# A nanobody against the copper chaperone CopZ

Target, CopZ from Mycobacterium: MTTTILTLPGISSQMCKPAIEGIVAAIEGVAAVDVDVPAKTVTIIHRDNAARLVEAIEEEGFHVADTKMTANSTEVAIELSDYAI

Starting nanobody, numbered sequentially along its chain: QVQLQESGGGLVQPGSSLRLSCAASGFTFSDRFMHWVRQAPGKGPEWVSSINGDGSFINYATSVKGRFSISRDNPSKTLYLQMNSLRPEDSAVYYCARLRAGGGDDSDLSPFYRGQGTQVTVSS

Here is the predicted structure of the unmutated complex.
């Protein structure tokens, strides 16, 4: 499992959260997704490489300004909400 | 030019069913996630449901799960919302929606292309 954090400057309201989470959750290999609207980030736990995640998001018209990845190691097993406290 | 037009709303009694329709044009309908959102008077907008291009992924807000059913017919470019067991709290203007990237402009706080909406009123 890999944790990928994408920065999407186009996230503008709480309505983006369920819509973007739906788009990402439909991609094969995605185990979890969380959109943080104030931070304009999408956090994704997935099995496959991140290229398909970015492609799907950009096909819906959102520019991906930054991508950060963490291997699914001991620290990735910690839920992202624990990091955000 | 993205165009969405909702229809099928009305005044109904609690426990009734309604089926909303949305005609879409100006984009490749079969490739896009589509959404239903609703807005009651004096309230902020509320996401209701989403469906992906081929209908293989569907999600619902907790408040409507088990009562509402989203569907689409890609050949006719039509999105549907079947609403069963309607309650007074379901009263709202319902919008068919597609995400609008880049956020709103200066005057727009909504992340969606949407139509004019269709009014649903559930009252005894």
């Amino acid at each position: 499992m890999t944790t990928t954090i994408l920065t999407l400057p186009g996230i503008s309201s709480q309505m983006c959260k369920p819509a973007i989470e739906g788009i990402v959750a439909a991609i094969e290999g995605v185990a979890a997704v969380d959109v943080d609207v104030p931070a304009k980030t999408v956090t994704i736990i997935h099995r496959d490489n991140a290229a398909r995640l970015v492609e799907a998001i950009e096909e819906e018209g959102f520019h991906v300004a930054d991508t950060k990845m963490t291997a699914n190691s001991t620290e990735v097993a910690i839920e992202l909400s624990d990091y955000a406290i | 030019q993205v165009q969405l037009q909702e229809s099928g709303g009305g005044l109904v009694q609690p426990g009734s069913s309604l089926r909303l329709s949305c005609a879409a044009s100006g984009f490749t309908f079969s490739d896009r996630f589509m959404h239903w959102v609703r807005q009651a008077p004096g309230k902020g907008p509320e996401w209701v449901s989403s469906i992906n291009g081929d209908g293989s992924f569907i999600n619902y807000a907790t408040s409507v799960k088990g009562r509402f059913s989203i569907s689409r017919d890609n050949p006719s470019k039509t999105l549907y919302l079947q609403m069963n067991s309607l309650r007074p709290e379901d009263s709202a203007v319902y919008y068919c929606a597609r995400l609008r990237a880049g956020g709103g402009d200066d005057s727009d706080l909504s992340p969606f292309y949407r139509g004019q909406g269709t009014q649903v009123t559930v009252s005894s």

All structures and effects described here came from comparing computed predictions, not from measurements.

## The CDR loops around target G22 to A26 and E60

The first variant combined F33T in the binder's CDR1 with A101M in CDR3. F33 had rested on target G22 and I23, and A101 on target G61. Assessed against CopZ, the variant showed a loss in predicted affinity. No reliable pose emerged, so the contacts offered no explanation.

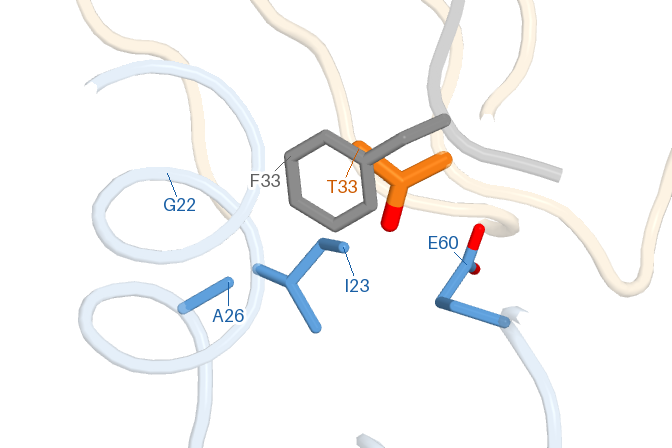
F33T beside target G22, I23, A26 and E60, with the old side chain gray, the new one orange and target residues blue. The close-ups each come from a single predicted structure, whose polar contacts are dashed; only those that persist from model to model count as bonds in the text.

R32Y and F33M replaced the same ring and an arginine that had held target E60 by a salt bridge and a hydrogen bond to its backbone. This binder was predicted to underperform the starting design. Its placement was uncertain, and neither change could be singled out.

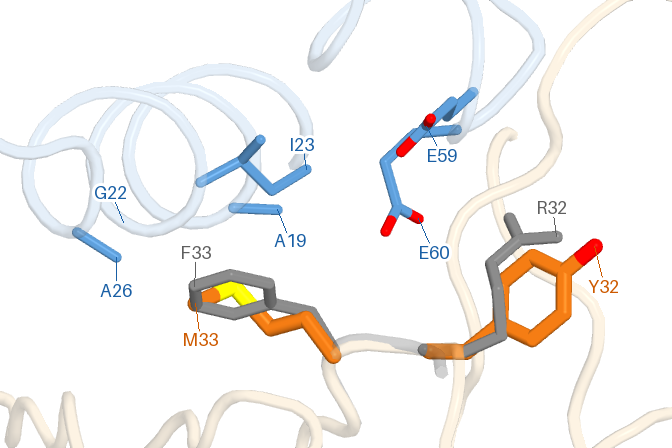
F33M and R32Y, laid onto the earlier pose, near target G22, I23 and E60.

R32H exchanged that salt-bridging arginine for histidine, while A101G removed the methyl group next to target G61. The pair appeared to improve modelled binding and was carried forward. H32 only grazed target E59 and E60, and G101 target E60 to F62, but binder F33 now also reached target A26 and E60, its backbone hydrogen bonding to the latter. Glycine may have let the loops settle closer.

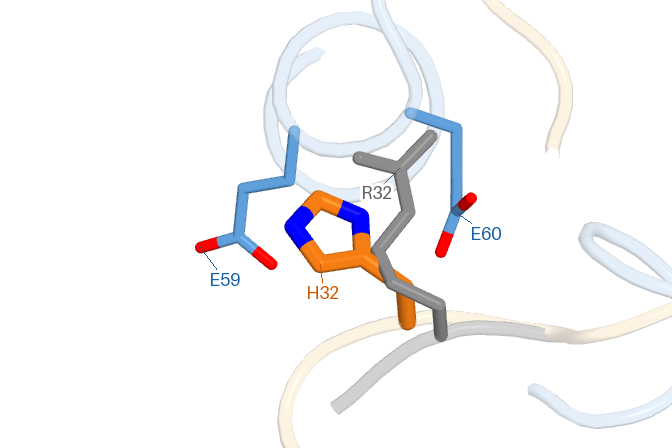
R32H beside target E59 and E60.

H32R reversed the change at the lightly engaged histidine, and F57Y added a hydroxyl to the CDR2 ring lying on target G22, A25 and A26. The pair was predicted to be roughly neutral and was not kept. R32 regained its salt bridge and Y57 covered the same helical patch, but binder F33 lost its packing against target E60. Gains and losses may have cancelled.

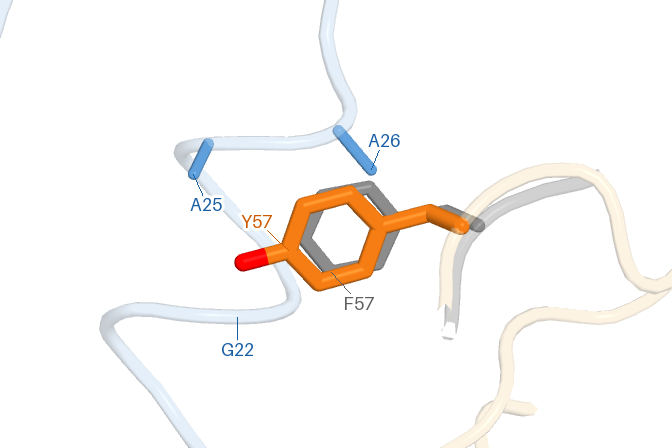
F57Y beside target G22, A25 and A26.

F33Y extended the ring between target I23 and E60, and G102S altered a glycine that had skimmed target G10, G61 and F62. The computed result was a large loss in affinity. With no dependable pose, crowding by either added group remained a conjecture.

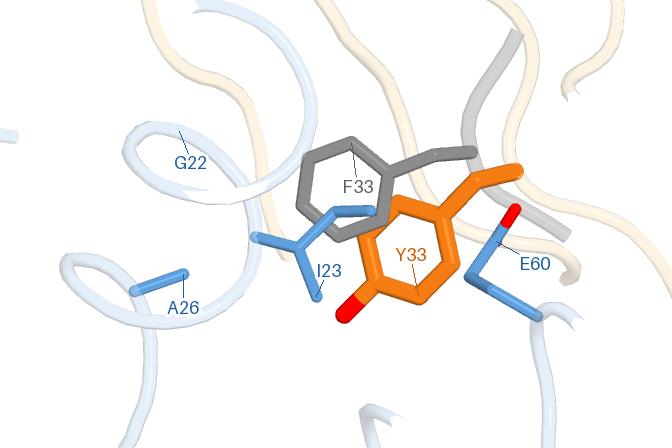
F33Y among target G22, I23, A26 and E60.

F57T removed the ring from target G22, A25 and A26, while G102H enlarged the glycine near target G10, G61 and F62. In the prediction, this binder underperformed the best design so far. T57 retained only target A26 and H102 merely brushed target G10, although binder P111 gained contact with target S13. Threonine was probably too short to cover these small helical residues.

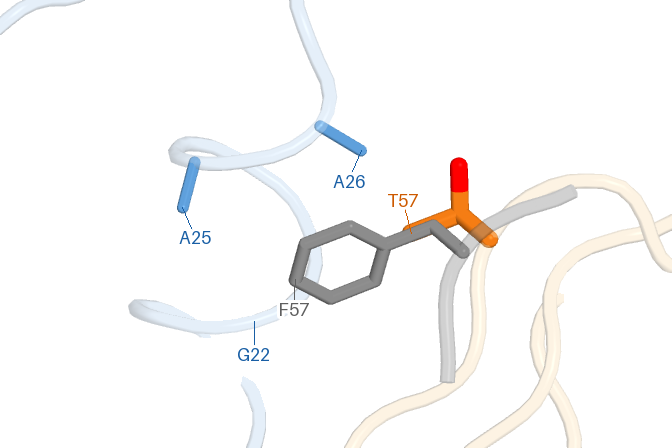
F57T beside target G22, A25 and A26.

R100H and G101M changed neighbouring CDR3 residues that had both lain loosely against target E60 and G61. They appeared to impair modelled binding severely. The complex could not be placed with confidence, but methionine may have been too large for a site that had accepted alanine and glycine.

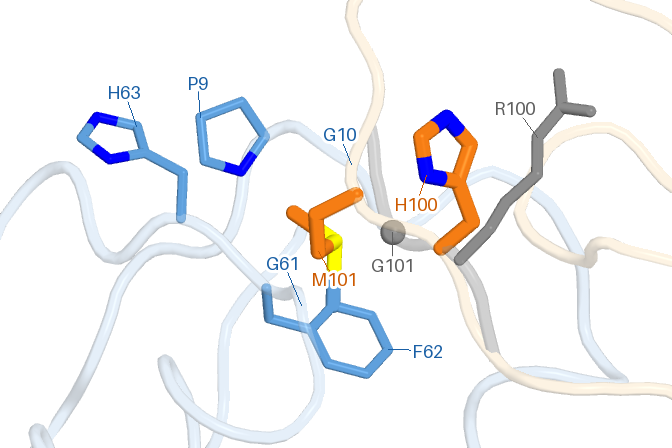
G101M and R100H near target P9, G10, G61, F62 and H63.

## The acidic site at target E60 and the neighbouring helix

D31K and H32R put positive charges at two CDR1 positions that had made only glancing contact with target E60. The pair was predicted to benefit binding and joined A101G in the best design so far. R32 recovered the salt bridge and the hydrogen bond to the backbone of target E60, while K31 stayed peripheral. Since restoring arginine alongside F57Y had brought no gain, the charge reversal near target E59 and E60 plausibly contributed.

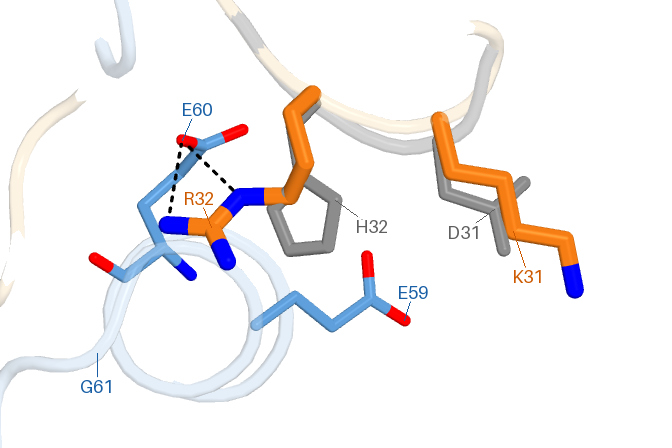
H32R and D31K beside target E59, E60 and G61.

F33V shortened the side chain spanning target G22, I23, A26 and E60, and G102F put a ring where glycine had grazed target G10 and F62. Predicted affinity fell steeply. The pose shifted, with V33 on target I23 and E60 and F102 on target P9 and G10. Binder R32 lost its salt bridge, and F57 left target G22 and A25, suggesting that the new packing came at the expense of established contacts.

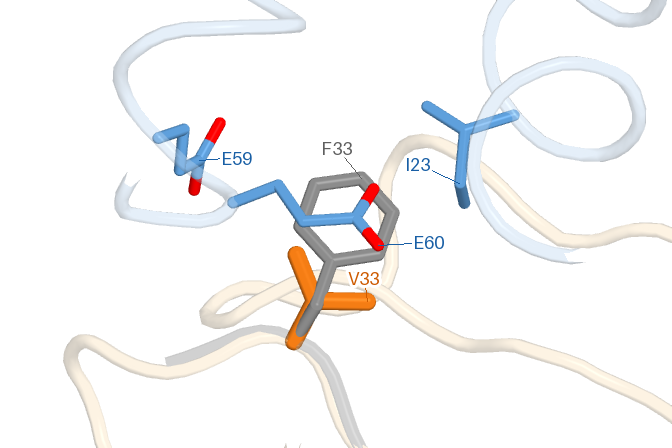
F33V near target I23, E59 and E60, with the old binder laid onto the new pose.

R32H again removed the arginine paired with target E60, now with L99F, which enlarged a CDR3 leucine seated on target A19 and F62. This binder was predicted to fall far short of the best design so far. F99 additionally reached target C16, I20 and I23, while H32 hardly engaged target E59 and E60. The wider contact may have reflected crowding, or failed to repay the missing salt bridge.

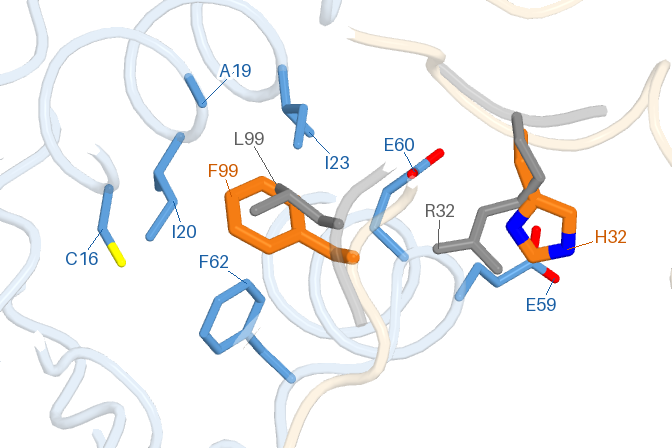
L99F and R32H with target C16, A19, I20, I23, E59, E60 and F62.

F57L replaced the ring over target G22, A25 and A26, and G101R lengthened the residue bordering target E60 to F62. Together they appeared to weaken computed binding greatly. No trustworthy pose was found. Bulk at binder position 101 was again suspect, as was the loss of a flat aromatic face.

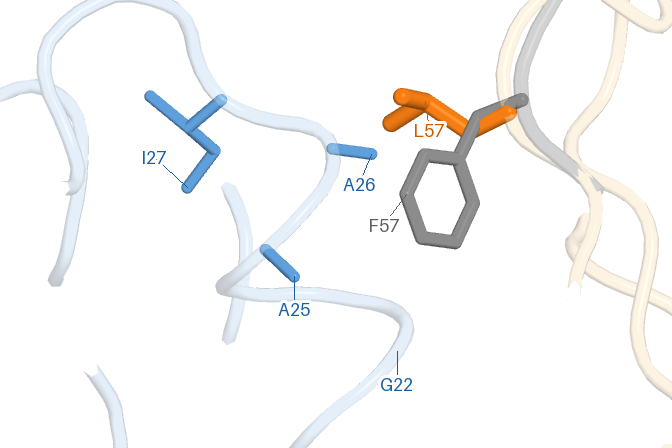
F57L, laid onto the earlier pose, beside target G22, A25, A26 and I27.

F33Y revisited the ring between target I23 and E60, this time with D108S, at a CDR3 residue whose backbone had hydrogen bonded to target S13. The combination was predicted to be strongly detrimental. Y33 held only target I23, and S108 lay loosely by target S13 and M15. Both Y33 variants had fared badly, hinting that the hydroxyl fitted poorly, though neither isolated it.

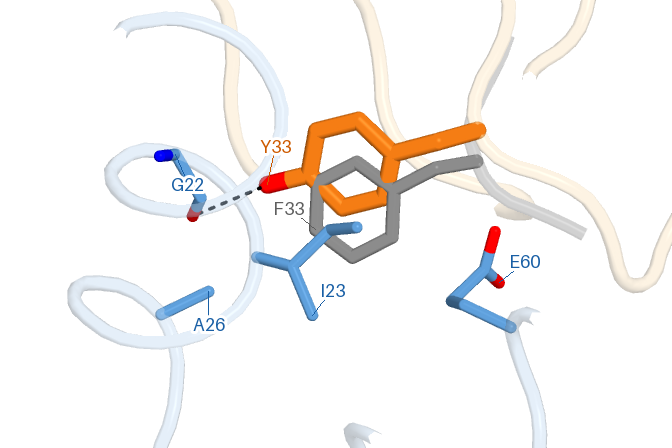
F33Y beside target G22, I23, A26 and E60.

## Along the target helix from M15 to A26

R100Q changed an arginine at the fringe of target G61, and F112G removed a CDR3 ring that had pressed against target M15 and A19. The variant showed a large loss in predicted affinity. Its pose was unresolved, but stripping away that hydrophobic contact seemed the likelier cause.

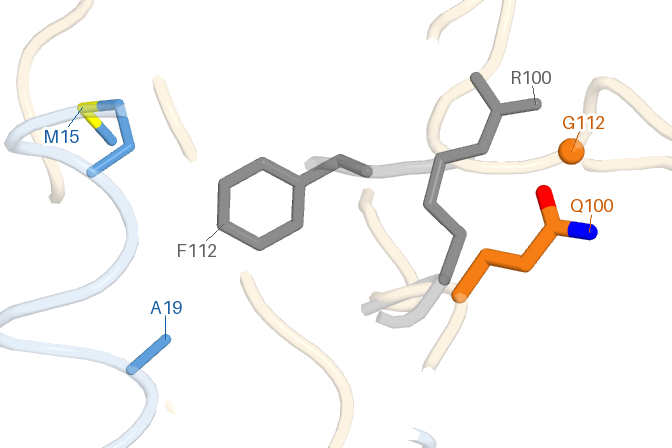
F112G and R100Q, laid onto the earlier pose, with target M15 and A19.

F33H placed a smaller, polar ring where phenylalanine had met target G22, I23, A26 and E60. It came with I58T, at a CDR2 position without lasting target contact. This binder was predicted to outperform the best design so far, and both changes were kept. H33 preserved the packing on target I23 and E60 and the backbone hydrogen bond, and added a side-chain hydrogen bond to E60. T58 stayed off the target, and binder D108 lost its bond to target S13. Histidine probably suited this boundary between hydrophobic and acidic surface, although T58 may also have contributed.

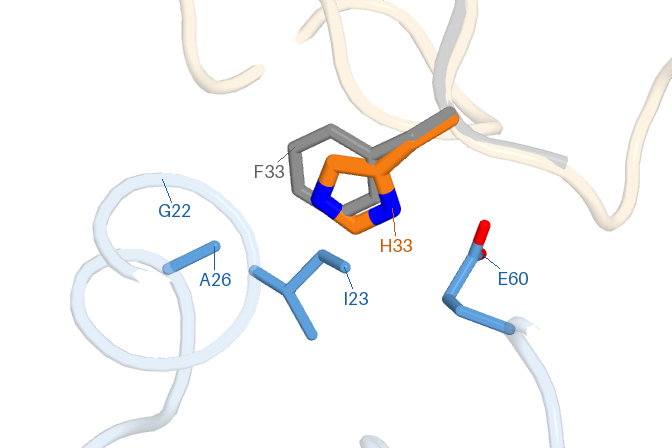
F33H among target G22, I23, A26 and E60.

D106Y altered a CDR3 residue with no persistent target contact, while F112L replaced the ring on target M15 and A19. The changes appeared to impair predicted binding sharply. No pose was reliable enough to show why, though leucine may have filled the ring's space incompletely.

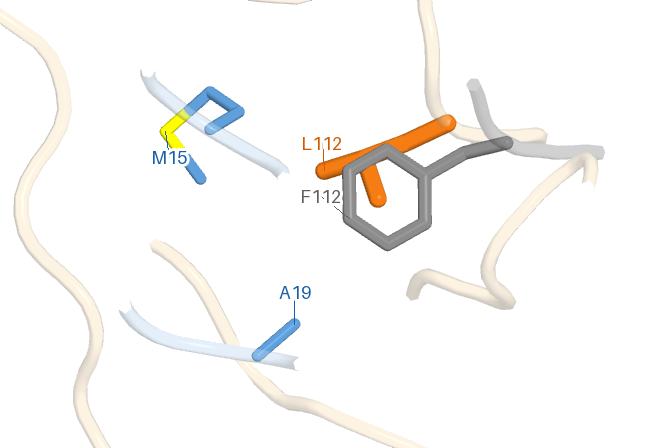
F112L beside target M15 and A19.

F112L, at the same contact with target M15 and A19, was next paired with G103R. Binder G103 had shared a backbone-to-backbone hydrogen bond with target G61. This pair was computed to be highly detrimental to binding. L112 reached only target M15, and R103 made no stable contact. The loop apparently needed the full ring, the flexible glycine, or both.

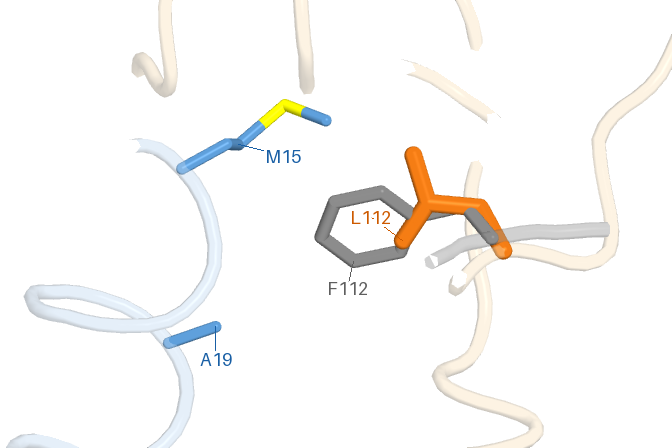
F112L with target M15 and A19.

F57M substituted a flexible chain for the ring on target G22, A25 and A26, and R100G removed a side chain at the edge of target E60 and G61. The outcome was a large drop in expected affinity. The binder had no well-defined placement, so poorer helix coverage and a loosened CDR3 were only possible explanations.

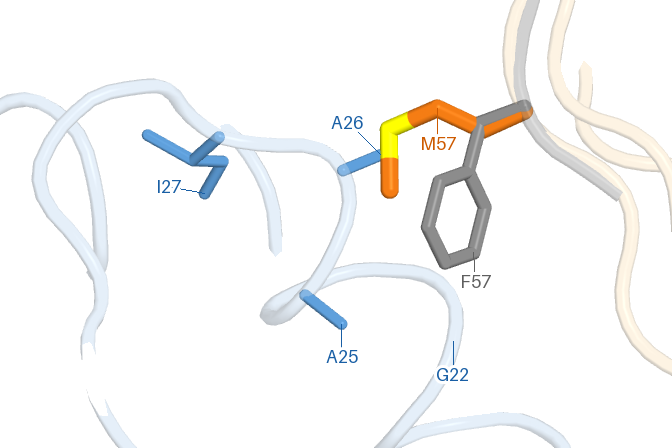
F57M, laid onto the earlier pose, beside target G22, A25, A26 and I27.

## The whole interface

The best design overall carried D31K, F33H, I58T and A101G, with arginine back at position 32. Its interface was modelled with confidence, and it was predicted to bind far better than the starting nanobody.

Final nanobody: QVQLQESGGGLVQPGSSLRLSCAASGFTFSKRHMHWVRQAPGKGPEWVSSINGDGSFTNYATSVKGRFSISRDNPSKTLYLQMNSLRPEDSAVYYCARLRGGGGDDSDLSPFYRGQGTQVTVSS

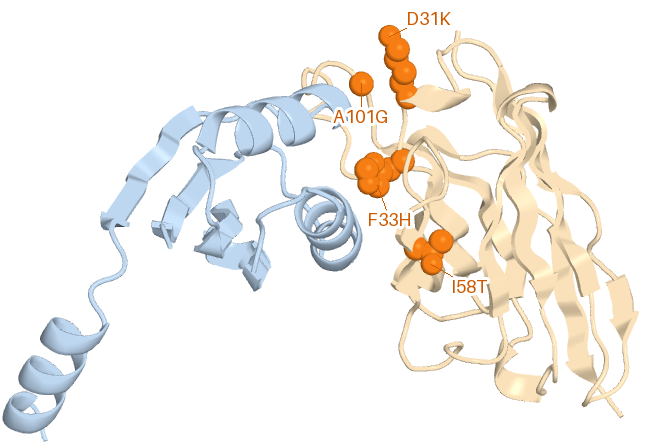
The final complex, with the target pale blue, the binder pale orange and side chains that differ from the start as orange spheres.

The predictions favored hydrophobic cover along the target helix. Binder F112 lay on target M15 and A19, L99 on target A19 and F62, and an aromatic ring at position 57 across target G22, A25 and A26. The unvaried binder residues H35, V37, P45, W47 and P111 completed the contacts from target M15 to A19. Around target E60, the preferred binder offered a salt-bridging R32, a hydrogen-bonding H33 and a nearby K31, with glycines at 101 to 103 running past target G61.

The predictions disfavored variants with bulk in that glycine stretch, nonaromatic residues at binder positions 57 or 112, tyrosine or nonaromatic residues at 33, phenylalanine at 99, or a replacement for R100. Because every variant paired its changes, these preferences for individual positions remained inferences.